# Tuning an antibody against a bacterial toxin domain

A proline in a loop of the target sat among leucines and tyrosines from an antibody Fv. The target was a bacterial Novel toxin 17 domain-containing protein, possibly just one domain of it.

Target sequence: MRAAGPGEEFGLPNQGRIRYVPPKGYNPANPLPRGRNGGYVDRFGNEWTVGPSRTEGHPFEWDVQLSRQGREKIGWLSRDNRHVNVDPFGEVTHR

Starting antibody: VH: QITLKESGPTLVKPTQTLTLTCTFSGFSTDTDPIFLSWIRQPPGKALEWLALIINDKLNYNNPSLKSRLTVTKDTSKNQVVLTMTNMDPVDTATYYCARSLGPLIFDYWGQGTLVTVSS VL: DIQMTQSPSSLSTSVGDRVTITCRASQGISKYLAWYQQKPGKAPKLLIYEANKLQSGVASRFSGSGSGTDFTFTISSLQPEDVATYFCQQYRLSPYTFGQGTKLEIK

Co-folded model of the target and the binder:
Amino acid sequence: MRAAGPGEEFGLPNQGRIRYVPPKGYNPANPLPRGRNGGYVDRFGNEWTVGPSRTEGHPFEWDVQLSRQGREKIGWLSRDNRHVNVDPFGEVTHR
Amino acid sequence: QITLKESGPTLVKPTQTLTLTCTFSGFSTDTDPIFLSWIRQPPGKALEWLALIINDKLNYNNPSLKSRLTVTKDTSKNQVVLTMTNMDPVDTATYYCARSLGPLIFDYWGQGTLVTVSS
Amino acid sequence: DIQMTQSPSSLSTSVGDRVTITCRASQGISKYLAWYQQKPGKAPKLLIYEANKLQSGVASRFSGSGSGTDFTFTISSLQPEDVATYFCQQYRLSPYTFGQGTKLEIK
């Protein structure tokens, strides 16, 4: 059984400061859309790829590769204006 | 339609290595990350989370058992394998395979398999 | 590691009674607590997540509350099929840890 929100069964955060939101018009009957690196594409064109945690206390984190639109929204949270790391609860771990 | 089933020996002698297999179905391993955990429960005691594997790449082991645990995934067979070295009678428990939902709550569980460690 | 302490360890009460079980974390876990039901010989079943959210398909007589370190699980009116052991689990910080359980019986 799902709890809430698309992608939660795959560990994508549905709350917190940075959360996964599916593209507008997404049909829940279909798989979530994938980007060039096999990650999940969100409403803003960012690509979410699961990876090892760099933060003690979590077994994994998300590497969010920012699109052009994504950089305009959350690029300020990123050290390189290209990536944001997000823990399982939607909190930024490194910029 | 999501199923998980543990298989392996039910009796192991002290110092031997335990190998358990979790066979799963009802979700794709090719396109989506699979968040699978091994969890054990000694008779009459609390559940203990042992390890998490995500796809065939990422593994997290409980630090209290880290040197004894290996978890691998066989993508061709929809299986996750737990290997636990140097078994001791205190390791007697029911071993479960479980899928994580959201940020790591366990919404689907196998039926469990009791492993007894005895001479 | 975060220790989870449940109380009581066992409870015997009557059909229709209100049941309350508590769970205490050794450090703050915000709302990241789940409750499970386990019947003899069966795997646990998830009932509640995020301290107070009901899992899909779970009866509305089950509820949860709390945040931080102190959490409460409630069955508003005990039914015969609710005889089981109940566990809390924190998932704020790895390794994830479980309470020792509360065995619920009917008088």

That proline was Pro59, and the site also included Phe10, Phe60, Phe89 and the acidic pair Glu8 and Glu9. Antibody residues are marked HC (heavy chain) or LC (light chain) and numbered sequentially along each chain; unmarked residues belong to the target. Every structure and outcome here was computed, with no assay behind it. Each candidate was built on, and compared with, the best design so far, called the baseline.

1. HC p.Leu101Val with LC p.Tyr96Phe had little predicted effect on binding. The shorter HC Val101 lay against Arg2, whereas the leucine had rested on Glu8 and Glu9. LC Phe96 still met Pro59, suggesting that this contact did not need the tyrosine's hydroxyl. Neither mutation was kept.

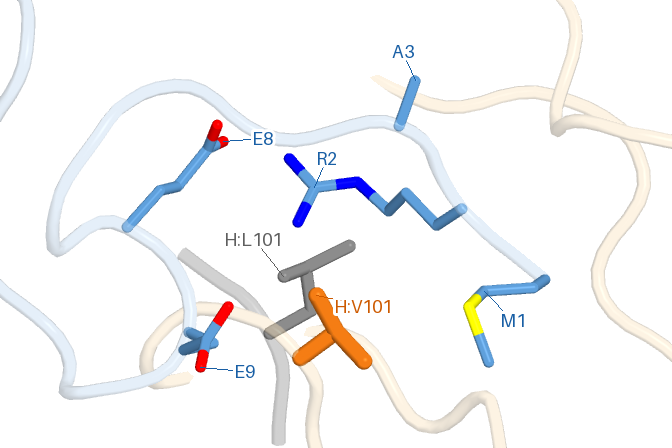
HC p.Leu101Val, with the old side chain in gray, the new one in orange, and target residues including Arg2, Glu8 and Glu9 in blue. The close-ups each come from a single predicted structure, whose polar contacts are dashed; a bond that most other predictions lack is treated as absent in the text.

2. Predicted affinity after HC p.Phe35Thr and LC p.Lys31Ala was about the same. The small threonine lost the ring's contacts with Phe10, Gly11 and Phe60, and the alanine lost a hydrogen bond to Gln15. Neighbors may have compensated, as HC Pro33 reached Val50 and HC Ile34 reached Phe10. The baseline stood.

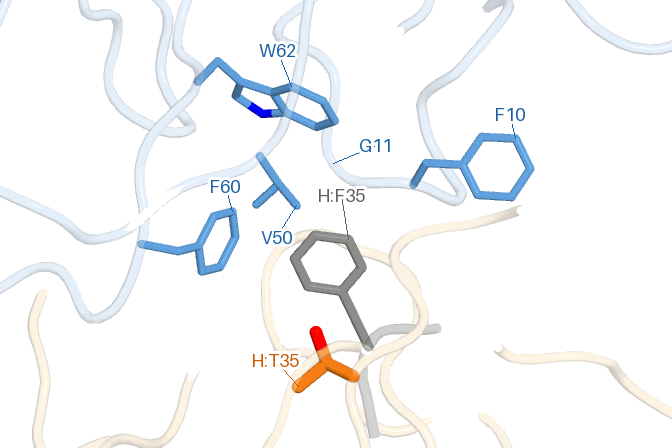
HC p.Phe35Thr with target Phe10, Gly11, Val50, Phe60 and Trp62.

3. HC p.Leu104Phe left modelled affinity essentially unchanged. The leucine had leaned on Pro59, while the larger ring settled against Phe60, Pro88 and Phe89. One hydrophobic contact patch apparently served as well as the other, and the mutation was dropped.

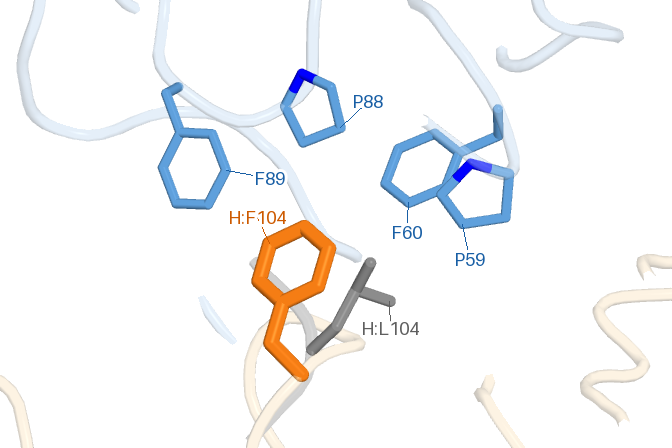
HC p.Leu104Phe with target Pro59, Phe60, Pro88 and Phe89.

4. HC p.Leu36Ile was predicted to be favorable for binding. Neither side chain made steady contact with the target, but HC Trp49 now joined the group around Pro59. Moving the side chain's branch point may have adjusted the antibody's own packing, though no direct contact explained the gain. This candidate became the baseline.

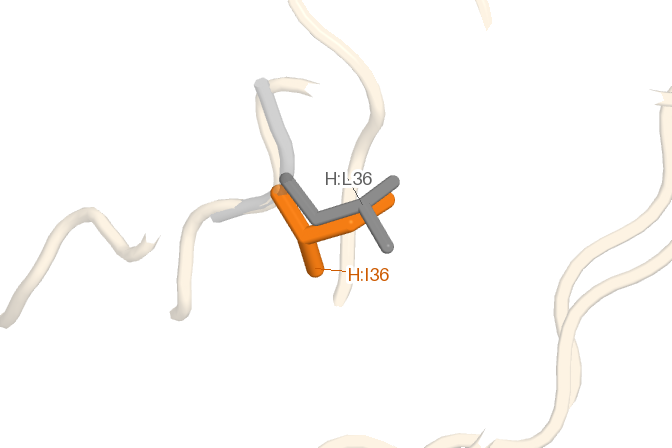
HC p.Leu36Ile, with no target residue near enough to be drawn.

5. Computed affinity after HC p.Phe35Trp and LC p.Lys53Val was reduced. The tryptophan still covered Phe10, Gly11 and Phe60, and the valine only grazed Arg2, where the lysine had had no steady partner. Elsewhere, HC Asp32 lost its salt bridge to Arg34 and its hydrogen bond to Tyr40, and HC Trp49 left Pro59. The bulkier ring may have displaced its loop, but neither mutation was tested alone. Both were discarded.

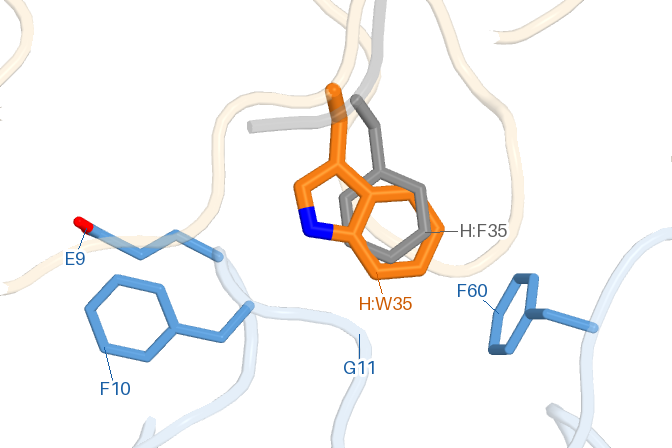
HC p.Phe35Trp with target Glu9, Phe10, Gly11 and Phe60.

6. LC p.Lys53Arg with LC p.Ser94Ala kept expected affinity roughly level. The arginine gained a salt bridge to Glu8. The alanine retained the main-chain hydrogen bond to Gly57 but, lacking a hydroxyl, traded the serine's bonds to the Gly57 and His58 backbone for nonpolar contact with Gly57 and Pro59. Gains and losses may have cancelled, and the baseline stayed.

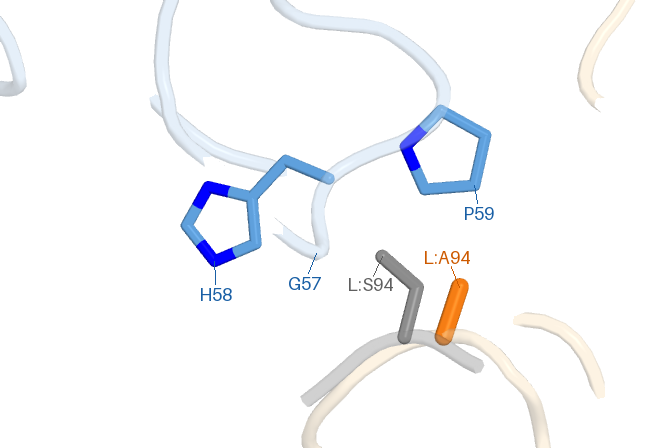
LC p.Ser94Ala with target Gly57, His58 and Pro59.

7. LC p.Lys31Gln with LC p.Tyr32Leu was unfavorable in the prediction. Both original residues had touched Gln15, the lysine through a hydrogen bond, and neither replacement did, although the leucine still met Phe89. Candidate 2 had tolerated losing that bond, which cast some suspicion on the missing aromatic ring without isolating it. The pair was set aside.

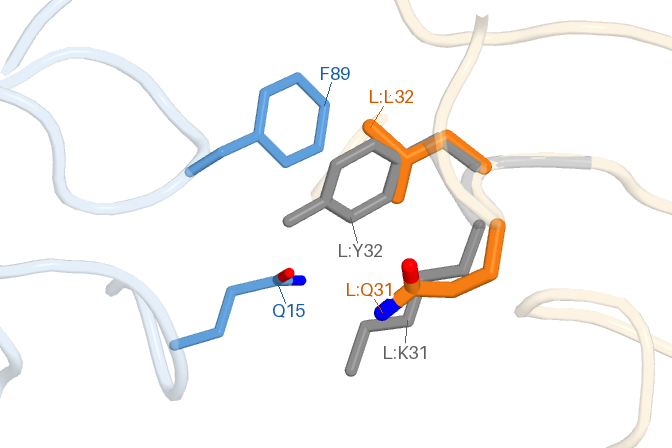
LC p.Tyr32Leu and LC p.Lys31Gln with target Gln15 and Phe89.

8. Predicted affinity fell after HC p.Tyr60Asp. The aspartate still reached Pro59, but other contacts lapsed: HC Trp49 with Pro59, HC Leu58 with Val50, and LC Tyr32 with Gln15. Aromatic faces stack well on proline rings, and a small, charged carboxylate was probably a poor substitute. The tyrosine stayed.

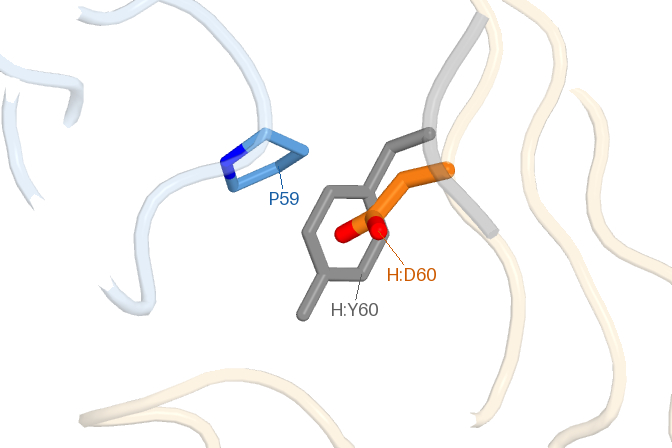
HC p.Tyr60Asp with target Pro59.

9. HC p.Phe35Leu with LC p.Ser94Glu lowered modelled affinity. The leucine held Phe10 and Phe60 but not Gly11. The glutamate kept the main-chain bond to Gly57 while giving up the serine's other hydrogen bonds. Similar losses had been tolerated in candidates 2 and 6, so the new charge beside the target's backbone was one possible cause. Neither mutation went forward.

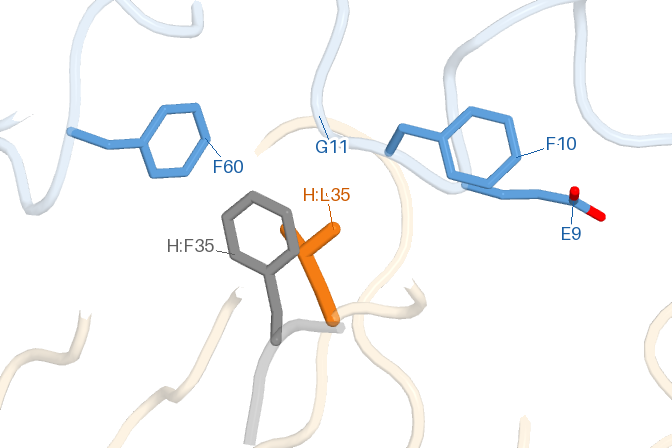
HC p.Phe35Leu with target Glu9, Phe10, Gly11 and Phe60.

10. HC p.Leu104Asp was computed to be unfavorable. In this baseline the leucine lay against Pro59 and Phe60, whereas the aspartate merely brushed Phe60. Since phenylalanine had been tolerated here, the likely problem was placing a charge, which prefers water, in a hydrophobic spot. The leucine was retained.

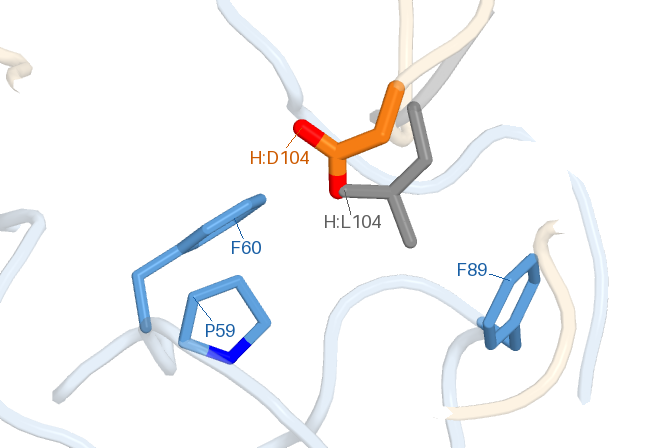
HC p.Leu104Asp with target Pro59, Phe60 and Phe89.

11. Expected affinity after HC p.Leu52Phe and LC p.Arg92Leu was reduced. HC Phe52 stayed on Pro59, and LC Leu92 settled on Phe89, which the arginine had only skimmed. However, HC Phe35 lost Phe10 and Gly11, and HC Trp49 lost Pro59. Crowding by the new ring was plausible, but the two effects could not be separated. Both mutations were dropped.

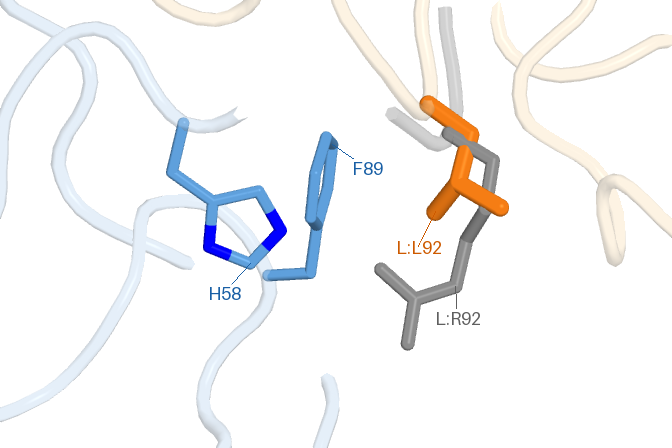
LC p.Arg92Leu with target His58 and Phe89.

12. HC p.Phe35Asn with LC p.Lys31Ser was unfavorable for predicted binding. The asparagine exchanged the ring's packing for a hydrogen bond to the Glu9 backbone, and the serine lost the lysine's bond to Gln15. HC Asp32 also let go of Tyr40, while HC Trp49 and HC Leu104 left Pro59. The contacts did not clearly explain why this pair suffered when the similar candidate 2 had not. The baseline held.

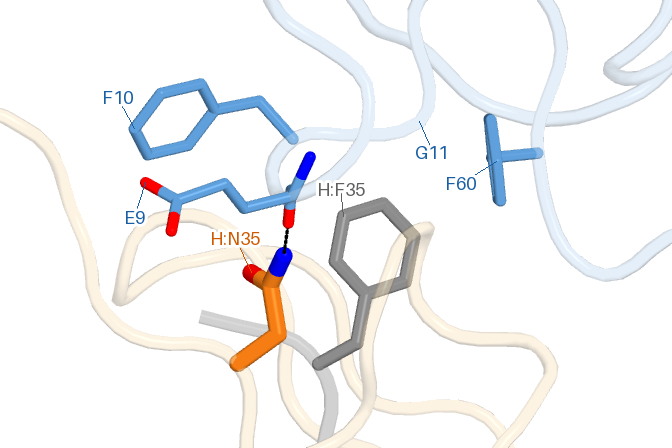
HC p.Phe35Asn with target Glu9, Phe10, Gly11 and Phe60.

13. HC p.Asn55Thr with LC p.Lys53Arg raised computed affinity. The threonine, like the asparagine, made only glancing contact with Val50. The arginine, like the lysine, had no steady partner, and its salt bridge from candidate 6 did not reappear. The contacts thus left the gain unexplained, and neither mutation could take sole credit. Both entered the baseline.

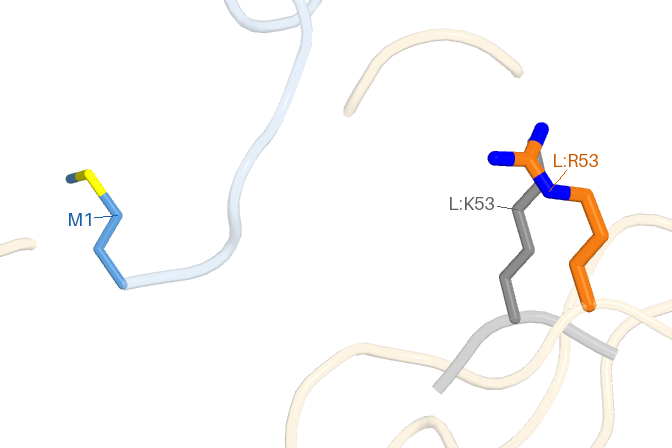
LC p.Lys53Arg with target Met1.

14. Modelled affinity after HC p.Thr31Gly was about unchanged. The threonine had no steady contact in this baseline, while the more flexible glycine formed a backbone hydrogen bond to Arg34. Meanwhile HC Leu104 slipped off Pro59 and Phe60, perhaps offsetting that bond. The mutation was not kept.

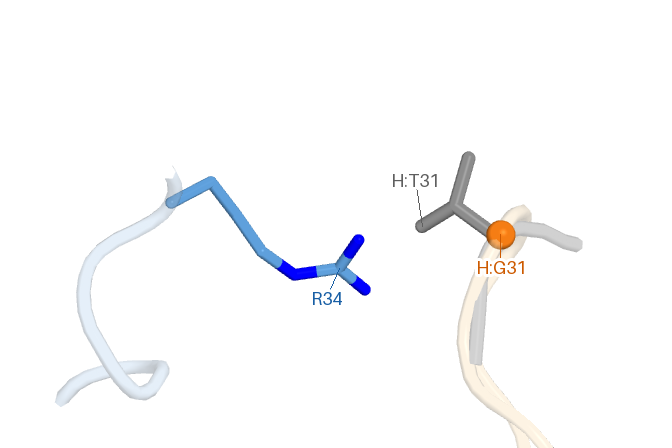
HC p.Thr31Gly with target Arg34.

15. HC p.Leu58Tyr with HC p.Tyr60Asp lowered predicted affinity sharply. HC Tyr58 still covered Val50, Gly51 and Pro52, and HC Asp60 still met Pro59. Yet HC Leu104 lost Phe60, LC Tyr96 lost Pro59, and LC Ser94 lost a hydrogen bond to Gly57. The aspartate had already hurt alone, and the bulkier HC Tyr58 may have added strain, although the baseline had also changed since then. The pair was rejected.

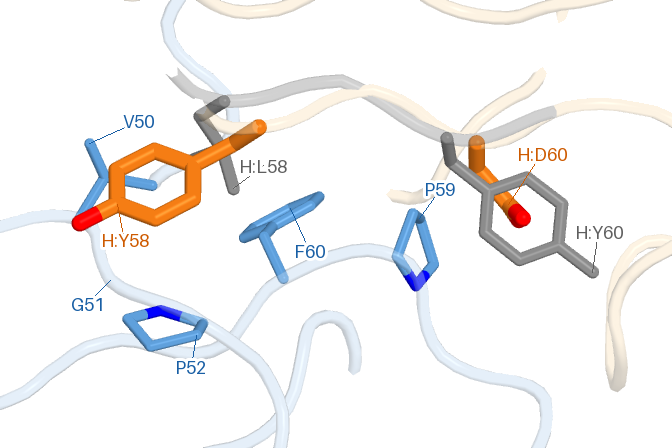
HC p.Leu58Tyr and HC p.Tyr60Asp with target Val50, Gly51, Pro52, Pro59 and Phe60.

The best design overall was candidate 13, carrying HC p.Leu36Ile, HC p.Asn55Thr and LC p.Lys53Arg. It was predicted to bind better than the starting antibody, and confidence in its modelled interface was moderate.

Final antibody: VH: QITLKESGPTLVKPTQTLTLTCTFSGFSTDTDPIFISWIRQPPGKALEWLALIITDKLNYNNPSLKSRLTVTKDTSKNQVVLTMTNMDPVDTATYYCARSLGPLIFDYWGQGTLVTVSS VL: DIQMTQSPSSLSTSVGDRVTITCRASQGISKYLAWYQQKPGKAPKLLIYEANRLQSGVASRFSGSGSGTDFTFTISSLQPEDVATYFCQQYRLSPYTFGQGTKLEIK

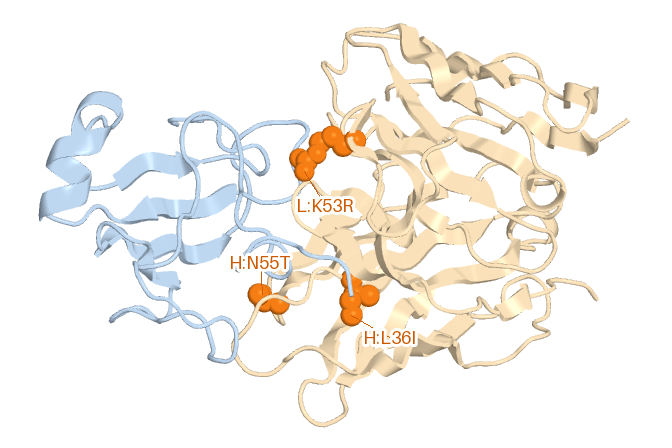
The final complex, with the target in pale blue, the antibody in pale orange, and side chains that differ from the start as orange spheres.

For this target, the predictions favored a largely hydrophobic interface. HC Leu52, HC Tyr60, HC Leu104 and LC Tyr96 surrounded Pro59, HC Phe35 covered Phe10 and Phe60, and HC Leu58 lay along Val50 to Pro52. HC Pro103, LC Tyr32 and LC Tyr91 met Phe89. Polar links completed the site, including main-chain bonds from HC Gly102 to Glu8 and LC Ser94 to Gly57, and a salt bridge from HC Arg99 to Glu9.

The clearest predicted preferences were for tyrosine at HC 60 and leucine or phenylalanine at HC 104, with aspartate to be avoided at both. Paired mutations gave weaker grounds for keeping LC Tyr32 and avoiding larger rings at HC 52 and HC 58. Phenylalanine was the safest choice at HC 35, although threonine was tolerated in one pairing. Overall, the predictions favored preserving this core and making conservative changes at positions with little or no direct contact with the target.